Interviewer: The target is Na(+)-translocating NADH-quinone reductase subunit A from Limimaricola.

Its sequence is: MVRLEASDLPGLRPVACIEEGAEVVPGTPVMHDRARPEIRVVATVAGRVERVETGLGRRAVRVVIRPEGRAMAVPATAAGDTRDVMLAHGIWPDLRTRPFGRVPDPEARPKAILVNALDGAGVAAAQGAPRALGHGLRALCDLTEGPVILCQHGGVALIPAEGRIEIDTAAPRHDGMAFRLRRRCSVAHGGEVWILDVQSAIALGRLRGEGLFDTTRLVEIVAASGEVVGLHRMALGADLADAIEEAGWPRPVSRSLRRNESRIDPRHEPGPPSEQVLGPIVPVPALTATLPMRLRAIPLLRALQIGDAEAARRHGCLDLVEEDMRAASAICASGANYGALLRRVLDELEAGG

The starting minibinder is: MTFEEALKELAEEVKKVIKEELFFESDEEREEFFNKLLDTIDSLNWFIQNPPKDEEEQKKLVKEFEDYFNMLVEDVRYYRSLQ

Co-folded model of the target and the binder:
């Protein structure tokens, strides 16, 4: 089963635009944002819509597709403006704003776009498709007057720099996308930066340069030991149960691949939300290393635990989104889900200005 | 050497490196970096007051702090070299 989750669209209020029993192909619209219907979620496999789950007010919850065949790249028309291509093919929702981590307004323009190539699956995808990556990065240049920055670890550049395309090969220590943002294009002074996963950029490049719509992603599966034990090609929304069972996780996990997910790590899976008796923060060095060097890690994590949005802002939370908190959640002895805590704080800060 | 002595010695070494080897281009940059290192030293002091009971865990923790401080110093040197 392929499950396309409405909750995978931060800042949006999707509604279903397809009925149960409908046949779909990759690219068939299944949900769209209520306010901005051009922002759409599309089917990622050929098959039949088995279930459309809705909540109050016709709010979409998920669309469930029974696949008919293997996930494969399919021919697609990719002519026209990059913005329209990304909207039409459901790639636009892979973009995340900084600050706040939302799907960007289709009419907005960022001051820069950072492309995340920091994980092993993304590197493998880039090494396997350098021309598609190049086409994707060039297409992204249409969305901004500023740079498009490929953020990778040190070593051989995944692609040559050209024009406004820059390669950032900062040291491979604890510098994640938040560190790259803070160093290159901080949003503390206003404006908006967009972040896109490298595999989404490659998918865009396959559309523009090859006329192929590729809804698959490479995904690393990590064993409980921390060892990468599988590299899988999966459609967005694909069920993870078989890959997790093959990796020998102690418990089955019933969930689907989400947007921008390329590494499935049991150490980073959020715990159950309803029984959160938090322990103390034990300030081991590995915990402080999970955040950018110039952020006060322990005060920030404390502010998040107590929900002090102003203290969290003072400690640099606007440079962070949920994905940046995964390692801290995994390492911290308190048991806190810092991604969820950060989201609450960011929502409060966005609402109050 | 005791766990407390090892951590205190490491803190003094880091303070010396900051004083003698690191240069910052602005007072704001220095204060921001210094606050990060002070947060780390505060964490170290927490463990002096709350030491693990197991000696192997103590040795492991000292090593972790040492590796982390070395990494922080090398990060500053690395970013300075990019200028």
């Amino acid at each position: 089963m392929v499950r396309l989750e409405a909750s995978d669209l931060p800042g949006l209020r999707p509604v279903a635009c397809i009925e149960e029993g409908a046949e779909v192909v990759p690219g068939t619209p299944v949900m769209h944002d209520r306010a901005r219907p051009e922002i759409r979620v599309v089917a990622t496999v050929a098959g039949r819509v088995e279930r459309v789950e809705t909540g109050l007010g016709r709010r979409a919850v998920r669309v469930v597709i029974r696949p008919e065949g293997r996930a494969m790249a399919v021919p697609a028309t990719a002519a026209g403006d990059t913005r329209d291509v990304m909207l039409a093919h459901g790639i636009w929702p892979d973009l995340r704003t900084r600050p706040f981590g939302r799907v960007p307004d289709p009419e907005a323009r960022p001051k820069a776009i950072l492309v995340n190539a920091l994980d092993g699956a993304g590197v493998a995808a880039a090494q396997g498709a350098p021309r598609a990556l190049g086409h994707g990065l060039r297409a992204l240049c249409d969305l901004t007057e500023g740079p498009v920055i490929l953020c990778q670890h040190g070593g051989v550049a995944l692609i040559p720099a050209e024009g406004r395309i820059e390669i950032d090969t900062a040291a491979p220590r604890h510098d994640g996308m938040a560190f790259r943002l803070r160093r290159r294009c901080s949003v503390a002074h206003g404006g908006e930066v967009w972040i896109l996963d490298v595999q989404s950029a490659i998918a865009l490049g396959r559309l523009r340069g090859e006329g192929l719509f590729d809804t698959t992603r490479l995904v690393e599966i990590v064993a409980a030991s921390g060892e990468v034990v599988g590299l899988h090609r999966m459609a967005l929304g694909a069920d993870l149960a078989d890959a997790i069972e093959e990796a020998g996780w102690p418990r089955p996990v019933s969930r689907s691949l989400r947007r921008n997910e390329s590494r499935i790590d049991p150490r980073h899976e959020p715990g159950p939300p309803s029984e959160q008796v938090l322990g103390p923060i034990v300030p081991v060095p590995a915990l402080t290393a999970t955040l950018p060097m110039r952020l006060r890690a322990i005060p920030l994590l404390r502010a998040l635990q107590i929900g002090d949005a102003e203290a969290a802002r003072r400690h640099g939370c606007l440079d962070l989104v949920e994905e940046d908190m995964r390692a801290a959640s995994a390492i911290c002895a308190s048991g806190a889900n810092y991604g969820a805590l950060l989201r609450r704080v960011l929502d409060e800060l966005e609402a109050g200005g | 050497m005791t766990f407390e002595e090892a951590l205190k010695e490491l803190a003094e070494e880091v303070k010396k490196v900051i004083k003698e080897e690191l240069f910052f281009e602005s007072d704001e940059e220095r204060e921001e970096f210094f606050n990060k290192l002070l947060d780390t030293i505060d964490s170290l002091n927490w463990f002096i007051q709350n030491p693990p009971k197991d000696e192997e865990e103590q040795k492991k923790l000292v090593k972790e702090f040492e590796d982390y401080f070395n990494m922080l110093v090398e990060d500053v040197r690395y970013y300075r070299s990019l200028q």

Designer: All structures and binding changes here are computed predictions, with no measurement to confirm them.

Interviewer: What happens with tyrosine in place of Phe33, on the binder's second helix?

Designer: It is predicted to improve binding greatly, and this design becomes the current lead. Phenylalanine rests against the target's Met293, while tyrosine also reaches Pro172. Its hydroxyl may make the ring better suited to a partly exposed spot.

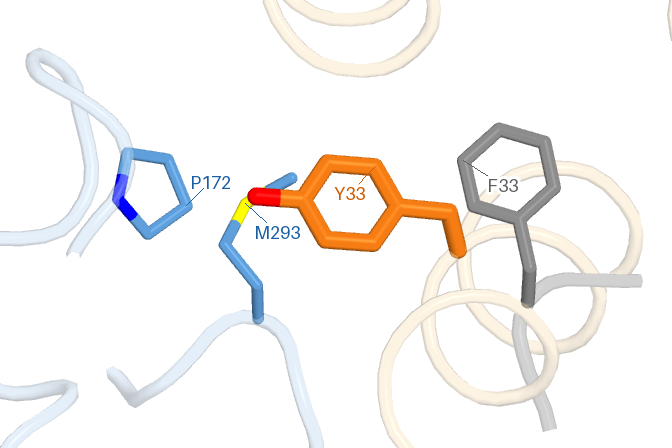
Tyrosine (orange) in place of Phe33 (gray) near target Pro172 and Met293 (blue), with the old binder laid onto the new pose. These views use one predicted model apiece and draw its polar contacts as dashes; a bond that most other predictions lack is treated as absent in the text.

Interviewer: And tyrosine in place of Glu28 with tryptophan in place of Asp39, on the same helix?

Designer: Together they are predicted to destabilize the complex severely. In the current lead, Glu28 forms salt bridges with target Arg183 and Arg294, and Asp39 with Arg296. The variant has no reliable pose. Losing those charge pairs is a plausible cause, but neither change can be blamed alone.

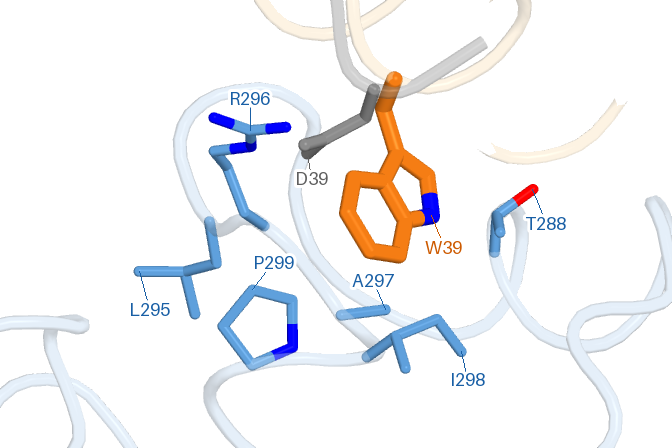
Tryptophan in place of Asp39, with target Thr288 and Leu295 through Pro299.

Interviewer: What about leucine in place of Trp46, farther along that helix?

Designer: That is predicted to be neutral, so tryptophan stays. Its broad ring covers target Val282 and Pro283, whereas leucine meets only Pro283. A smaller hydrophobic side chain seems sufficient here.

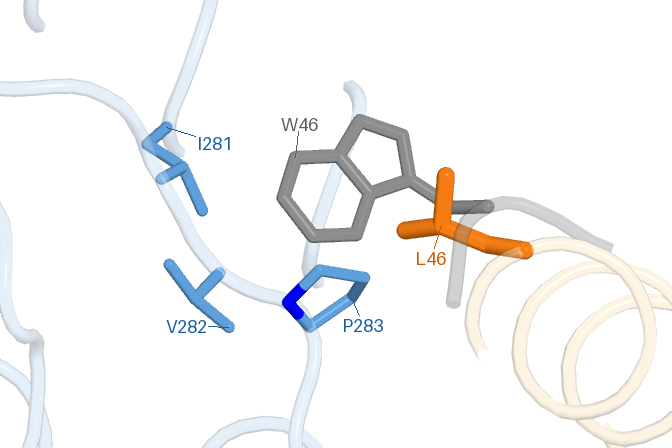
Leucine in place of Trp46, with target Ile281, Val282 and Pro283.

Interviewer: How about tyrosine in place of neighboring Phe47, plus lysine in place of Glu64 on the third helix?

Designer: The pair is predicted to be strongly deleterious. Phe47 lies against the target's nonpolar Val282, Pro283 and Val284, while Glu64 only grazes Pro285. Burying a hydroxyl there could be costly, but the variant cannot be placed confidently, and the charge reversal may also matter.

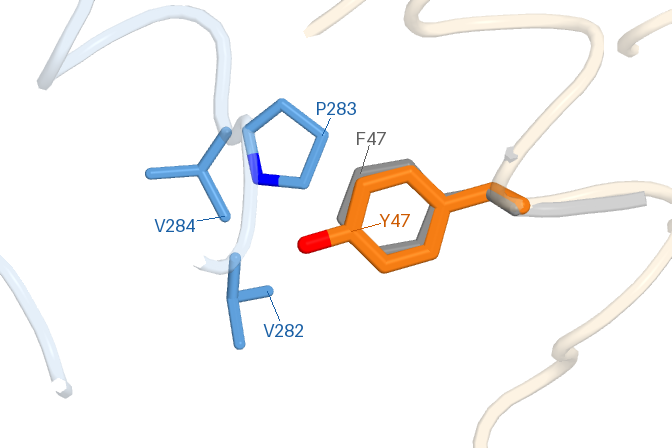
Tyrosine in place of Phe47, overlaid on the earlier pose beside target Val282, Pro283 and Val284.

Interviewer: Suppose the binder has tryptophan in place of Tyr33 and glutamate in place of Phe47?

Designer: This is predicted to impair binding severely. No dependable pose shows what becomes of Tyr33's contacts with target Pro172 and Met293, or Phe47's with Val282 through Val284. A charge probably suits that nonpolar stretch poorly, though the bulkier tryptophan could contribute.

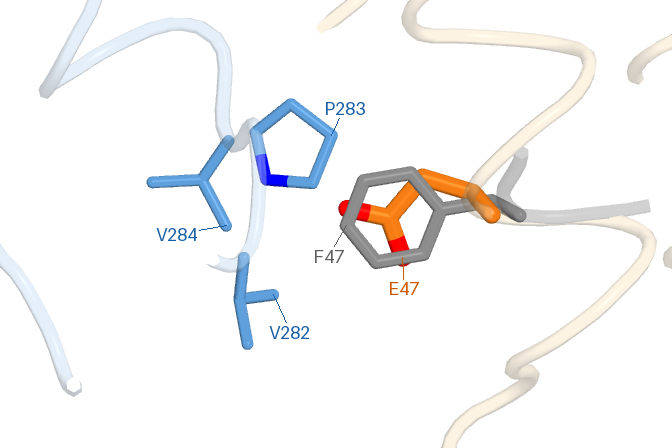
Glutamate in place of Phe47, overlaid on the earlier pose beside target Val282, Pro283 and Val284.

Interviewer: What does threonine in place of Asp75 do on the third helix?

Designer: It is predicted to destabilize the complex. Aspartate sits against target Pro172 and His174 and hydrogen-bonds to the histidine. Threonine touches Met293 instead, and the binder's Tyr33 loses its packing. The branched side chain may be unable to maintain the link to that target loop.

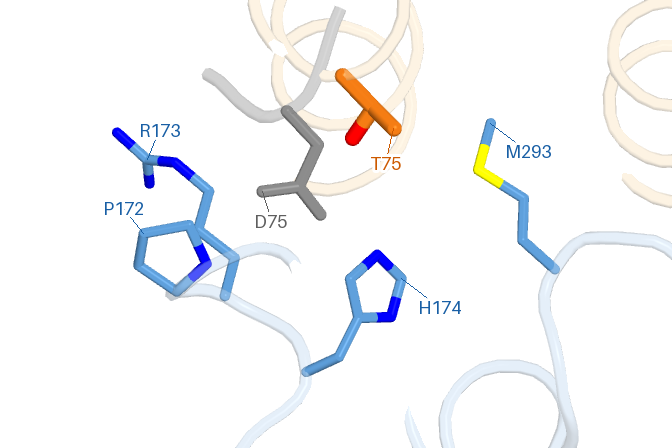
Threonine in place of Asp75, with target Pro172, Arg173, His174 and Met293.

Interviewer: And tyrosine in place of Phe65, also on the third helix?

Designer: That change is predicted to be highly deleterious. Both rings contact target Pro285. Elsewhere, binder Glu29 gains a salt bridge to Arg183 and Tyr33 leaves Pro172, which hardly explains so large an effect. Perhaps the added hydroxyl lacks room or a hydrogen-bond partner.

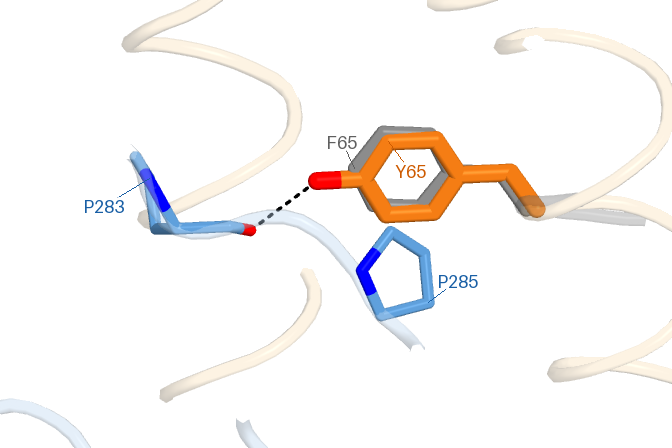
Tyrosine in place of Phe65, with target Pro283 and Pro285.

Interviewer: Back on the second helix, what about glutamate in place of Tyr33?

Designer: Predicted binding is about unchanged, and tyrosine is kept. Glutamate gives up target Pro172 and Met293 and finds no lasting partner. Packing therefore doesn't explain tyrosine's advantage over phenylalanine. The position may simply prefer a polar group, which tyrosine and glutamate both offer.

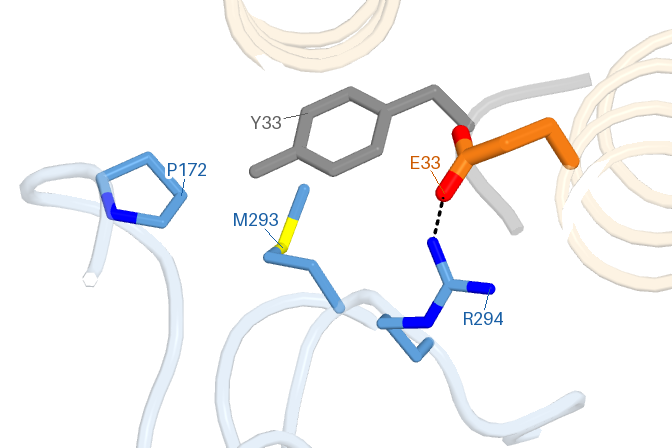
Glutamate in place of Tyr33, with target Pro172, Met293 and Arg294.

Interviewer: What comes of glutamate in place of Phe65 with glutamine in place of Tyr78, both on the third helix?

Designer: The combination is predicted to destabilize the complex greatly. In the current lead, Phe65 leans on target Pro285, and Tyr78 just brushes Gly154. The variant's placement is uncertain. I suspect the trade of a nonpolar ring for a charge beside the proline, although this design doesn't separate the changes.

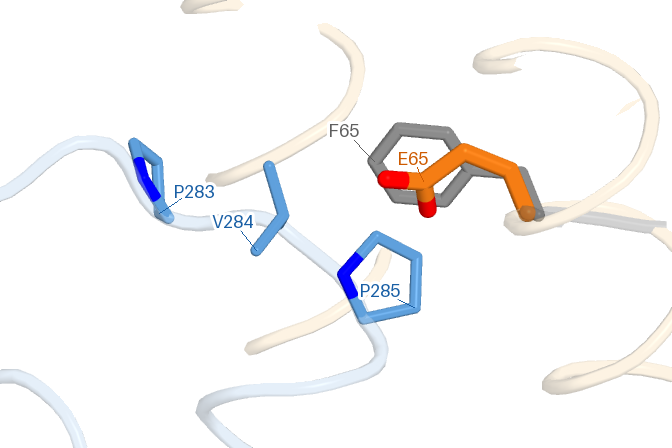
Glutamate in place of Phe65, overlaid on the earlier pose beside target Pro283, Val284 and Pro285.

Interviewer: How does glutamine in place of Glu28 fare?

Designer: It is predicted to be neutral and isn't carried forward. The salt bridges to target Arg183 and Arg294 give way to a glancing contact with Phe179. Those bridges may be worth little, as is common where water competes for charged groups.

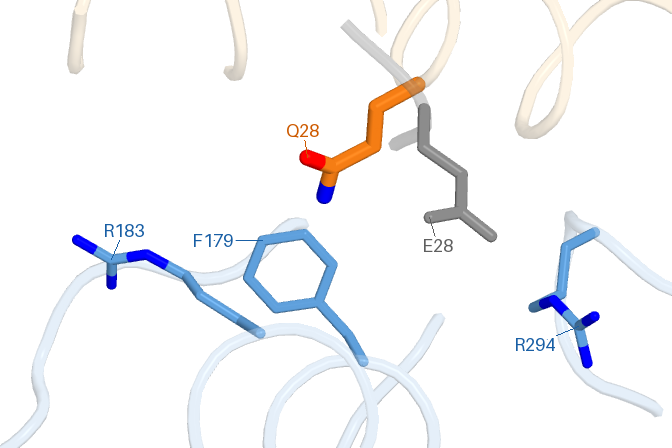
Glutamine in place of Glu28, with target Phe179, Arg183 and Arg294.

Interviewer: And aspartate in place of Glu74, on the third helix?

Designer: Little change in binding is predicted, so the current lead stands. Glutamate forms a salt bridge with target Arg173, which the shorter aspartate scarcely reaches. This charge pair also looks dispensable.

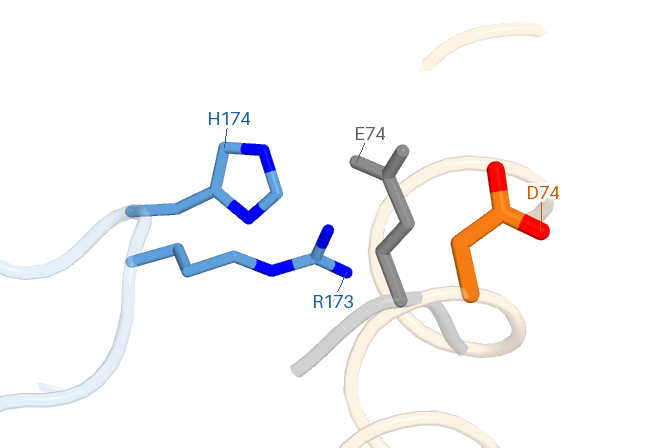
Aspartate in place of Glu74, with target Arg173 and His174.

Interviewer: What about glutamate in place of Asp39, on the second helix?

Designer: It is predicted to stabilize the complex, making this design the current lead. Aspartate pairs with the charge of target Arg296. Glutamate instead lies along Thr288, Arg296 and Ala297 and hydrogen-bonds to the backbone of Ala297 and Ile298. The extra methylene apparently brings the carboxylate within reach of backbone amides, which may be steadier partners than a flexible arginine.

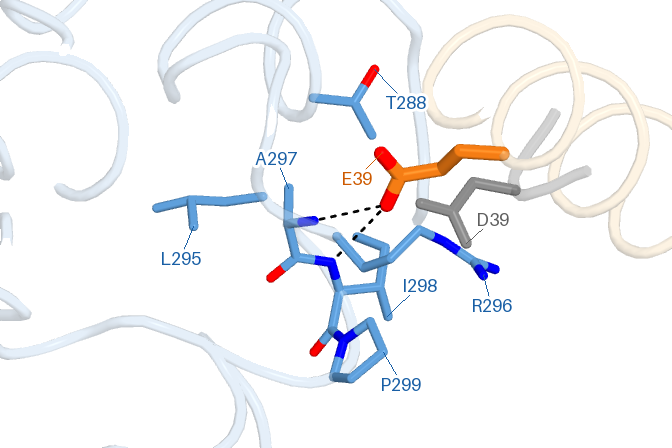
Glutamate in place of Asp39, with target Thr288 and Leu295 through Pro299.

Interviewer: Take tryptophan in place of Lys36 on the second helix, with methionine in place of Leu72 on the third. What happens?

Designer: They are predicted to impair binding sharply. Lys36 hydrogen-bonds to the target backbone at Thr288 and Leu295 and touches Met293, and tryptophan keeps only the Met293 contact. Leu72 also meets Met293, but its replacement has no consistent target contact. Either loss, or both, could be responsible.

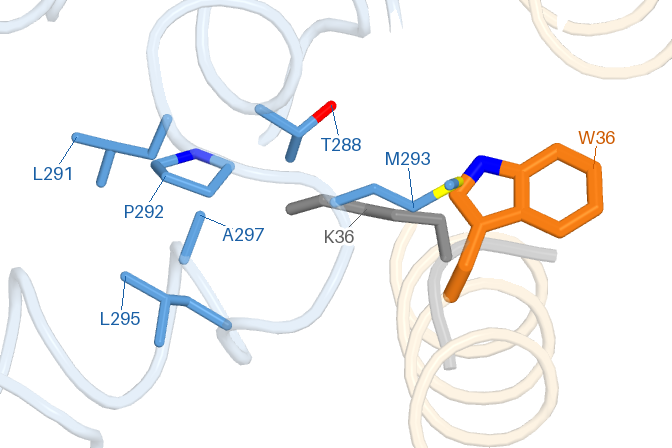
Tryptophan in place of Lys36, with target residues including Thr288, Met293 and Leu295.

Interviewer: And leucine in place of Glu25, in a binder loop, with glutamine in place of Asp75?

Designer: This pair is predicted to be beneficial, and both changes join the current lead. Position 25 makes no stable target contact either way. Asp75, by now salt-bridged to target Arg173, gives way to a glutamine resting on Ala171. Binder Tyr78 also meets Ala171, while Glu28 and Glu29 gain salt bridges to target Arg294 and Arg180, respectively. The interface may settle differently, but neither change can take sole credit.

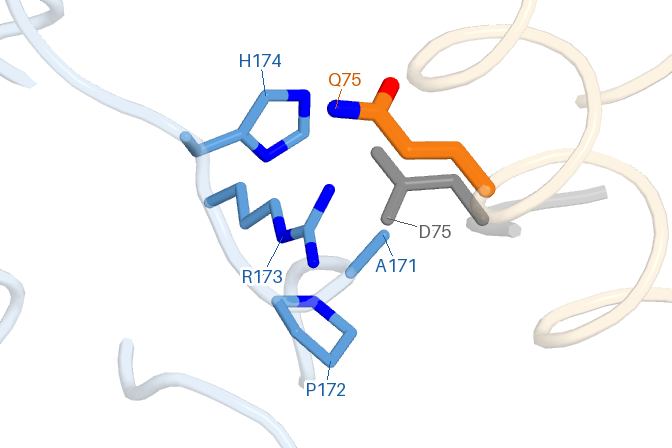
Glutamine in place of Asp75, with target Ala171 through His174.

Interviewer: What does glutamate in place of Asp27 do, early in the second helix?

Designer: It is predicted to be neutral, so aspartate remains. Both acids only skim target Arg183, and the added length seems to offer nothing.

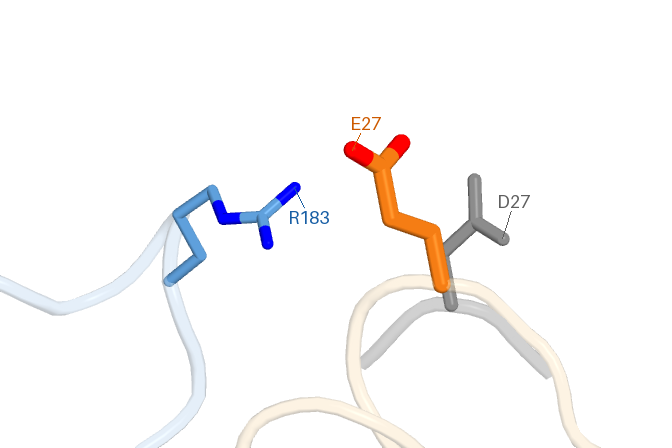
Glutamate in place of Asp27, with target Arg183.

Interviewer: Which design ranks best overall?

Designer: The one carrying Leu25, Tyr33, Glu39 and Gln75, which together are predicted to improve binding greatly over the start.

Its sequence is: MTFEEALKELAEEVKKVIKEELFFLSDEEREEYFNKLLETIDSLNWFIQNPPKDEEEQKKLVKEFEDYFNMLVEQVRYYRSLQ

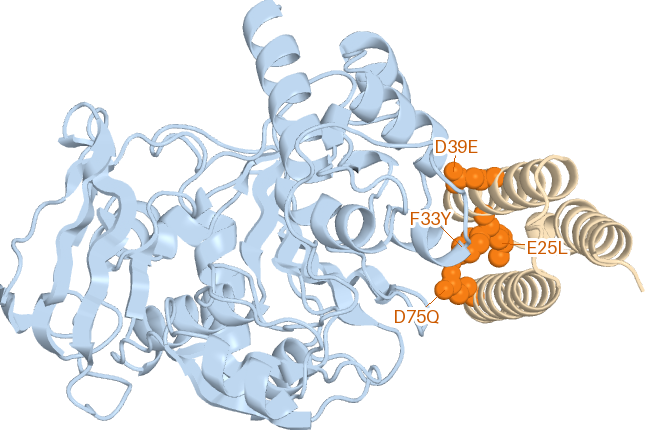
The whole final complex, with the target pale blue, the binder pale orange and side chains that differ from the start as orange spheres.

Interviewer: So what does this target want from a binder?

Designer: The predictions favor nonpolar side chains against the target's Val282 to Pro285 stretch: phenylalanine at binder position 65, probably also at 47, and tryptophan or leucine at 46. They favor glutamate at 39, long enough to reach the target backbone, and probably lysine at 36 for its own backbone hydrogen bonds. Position 33 does better with tyrosine or glutamate than with phenylalanine. At 75, facing the target's Ala171 to His174 loop, glutamine is favored, though it appears only alongside Leu25. The salt bridges from binder positions 28 and 74 seem individually optional.

The predictions argue against tyrosine at 65 and threonine at 75. Less certainly, because the evidence comes from paired changes, they also disfavor a charge at 47 or 65, tyrosine at 47, and tryptophan at 36 or 39.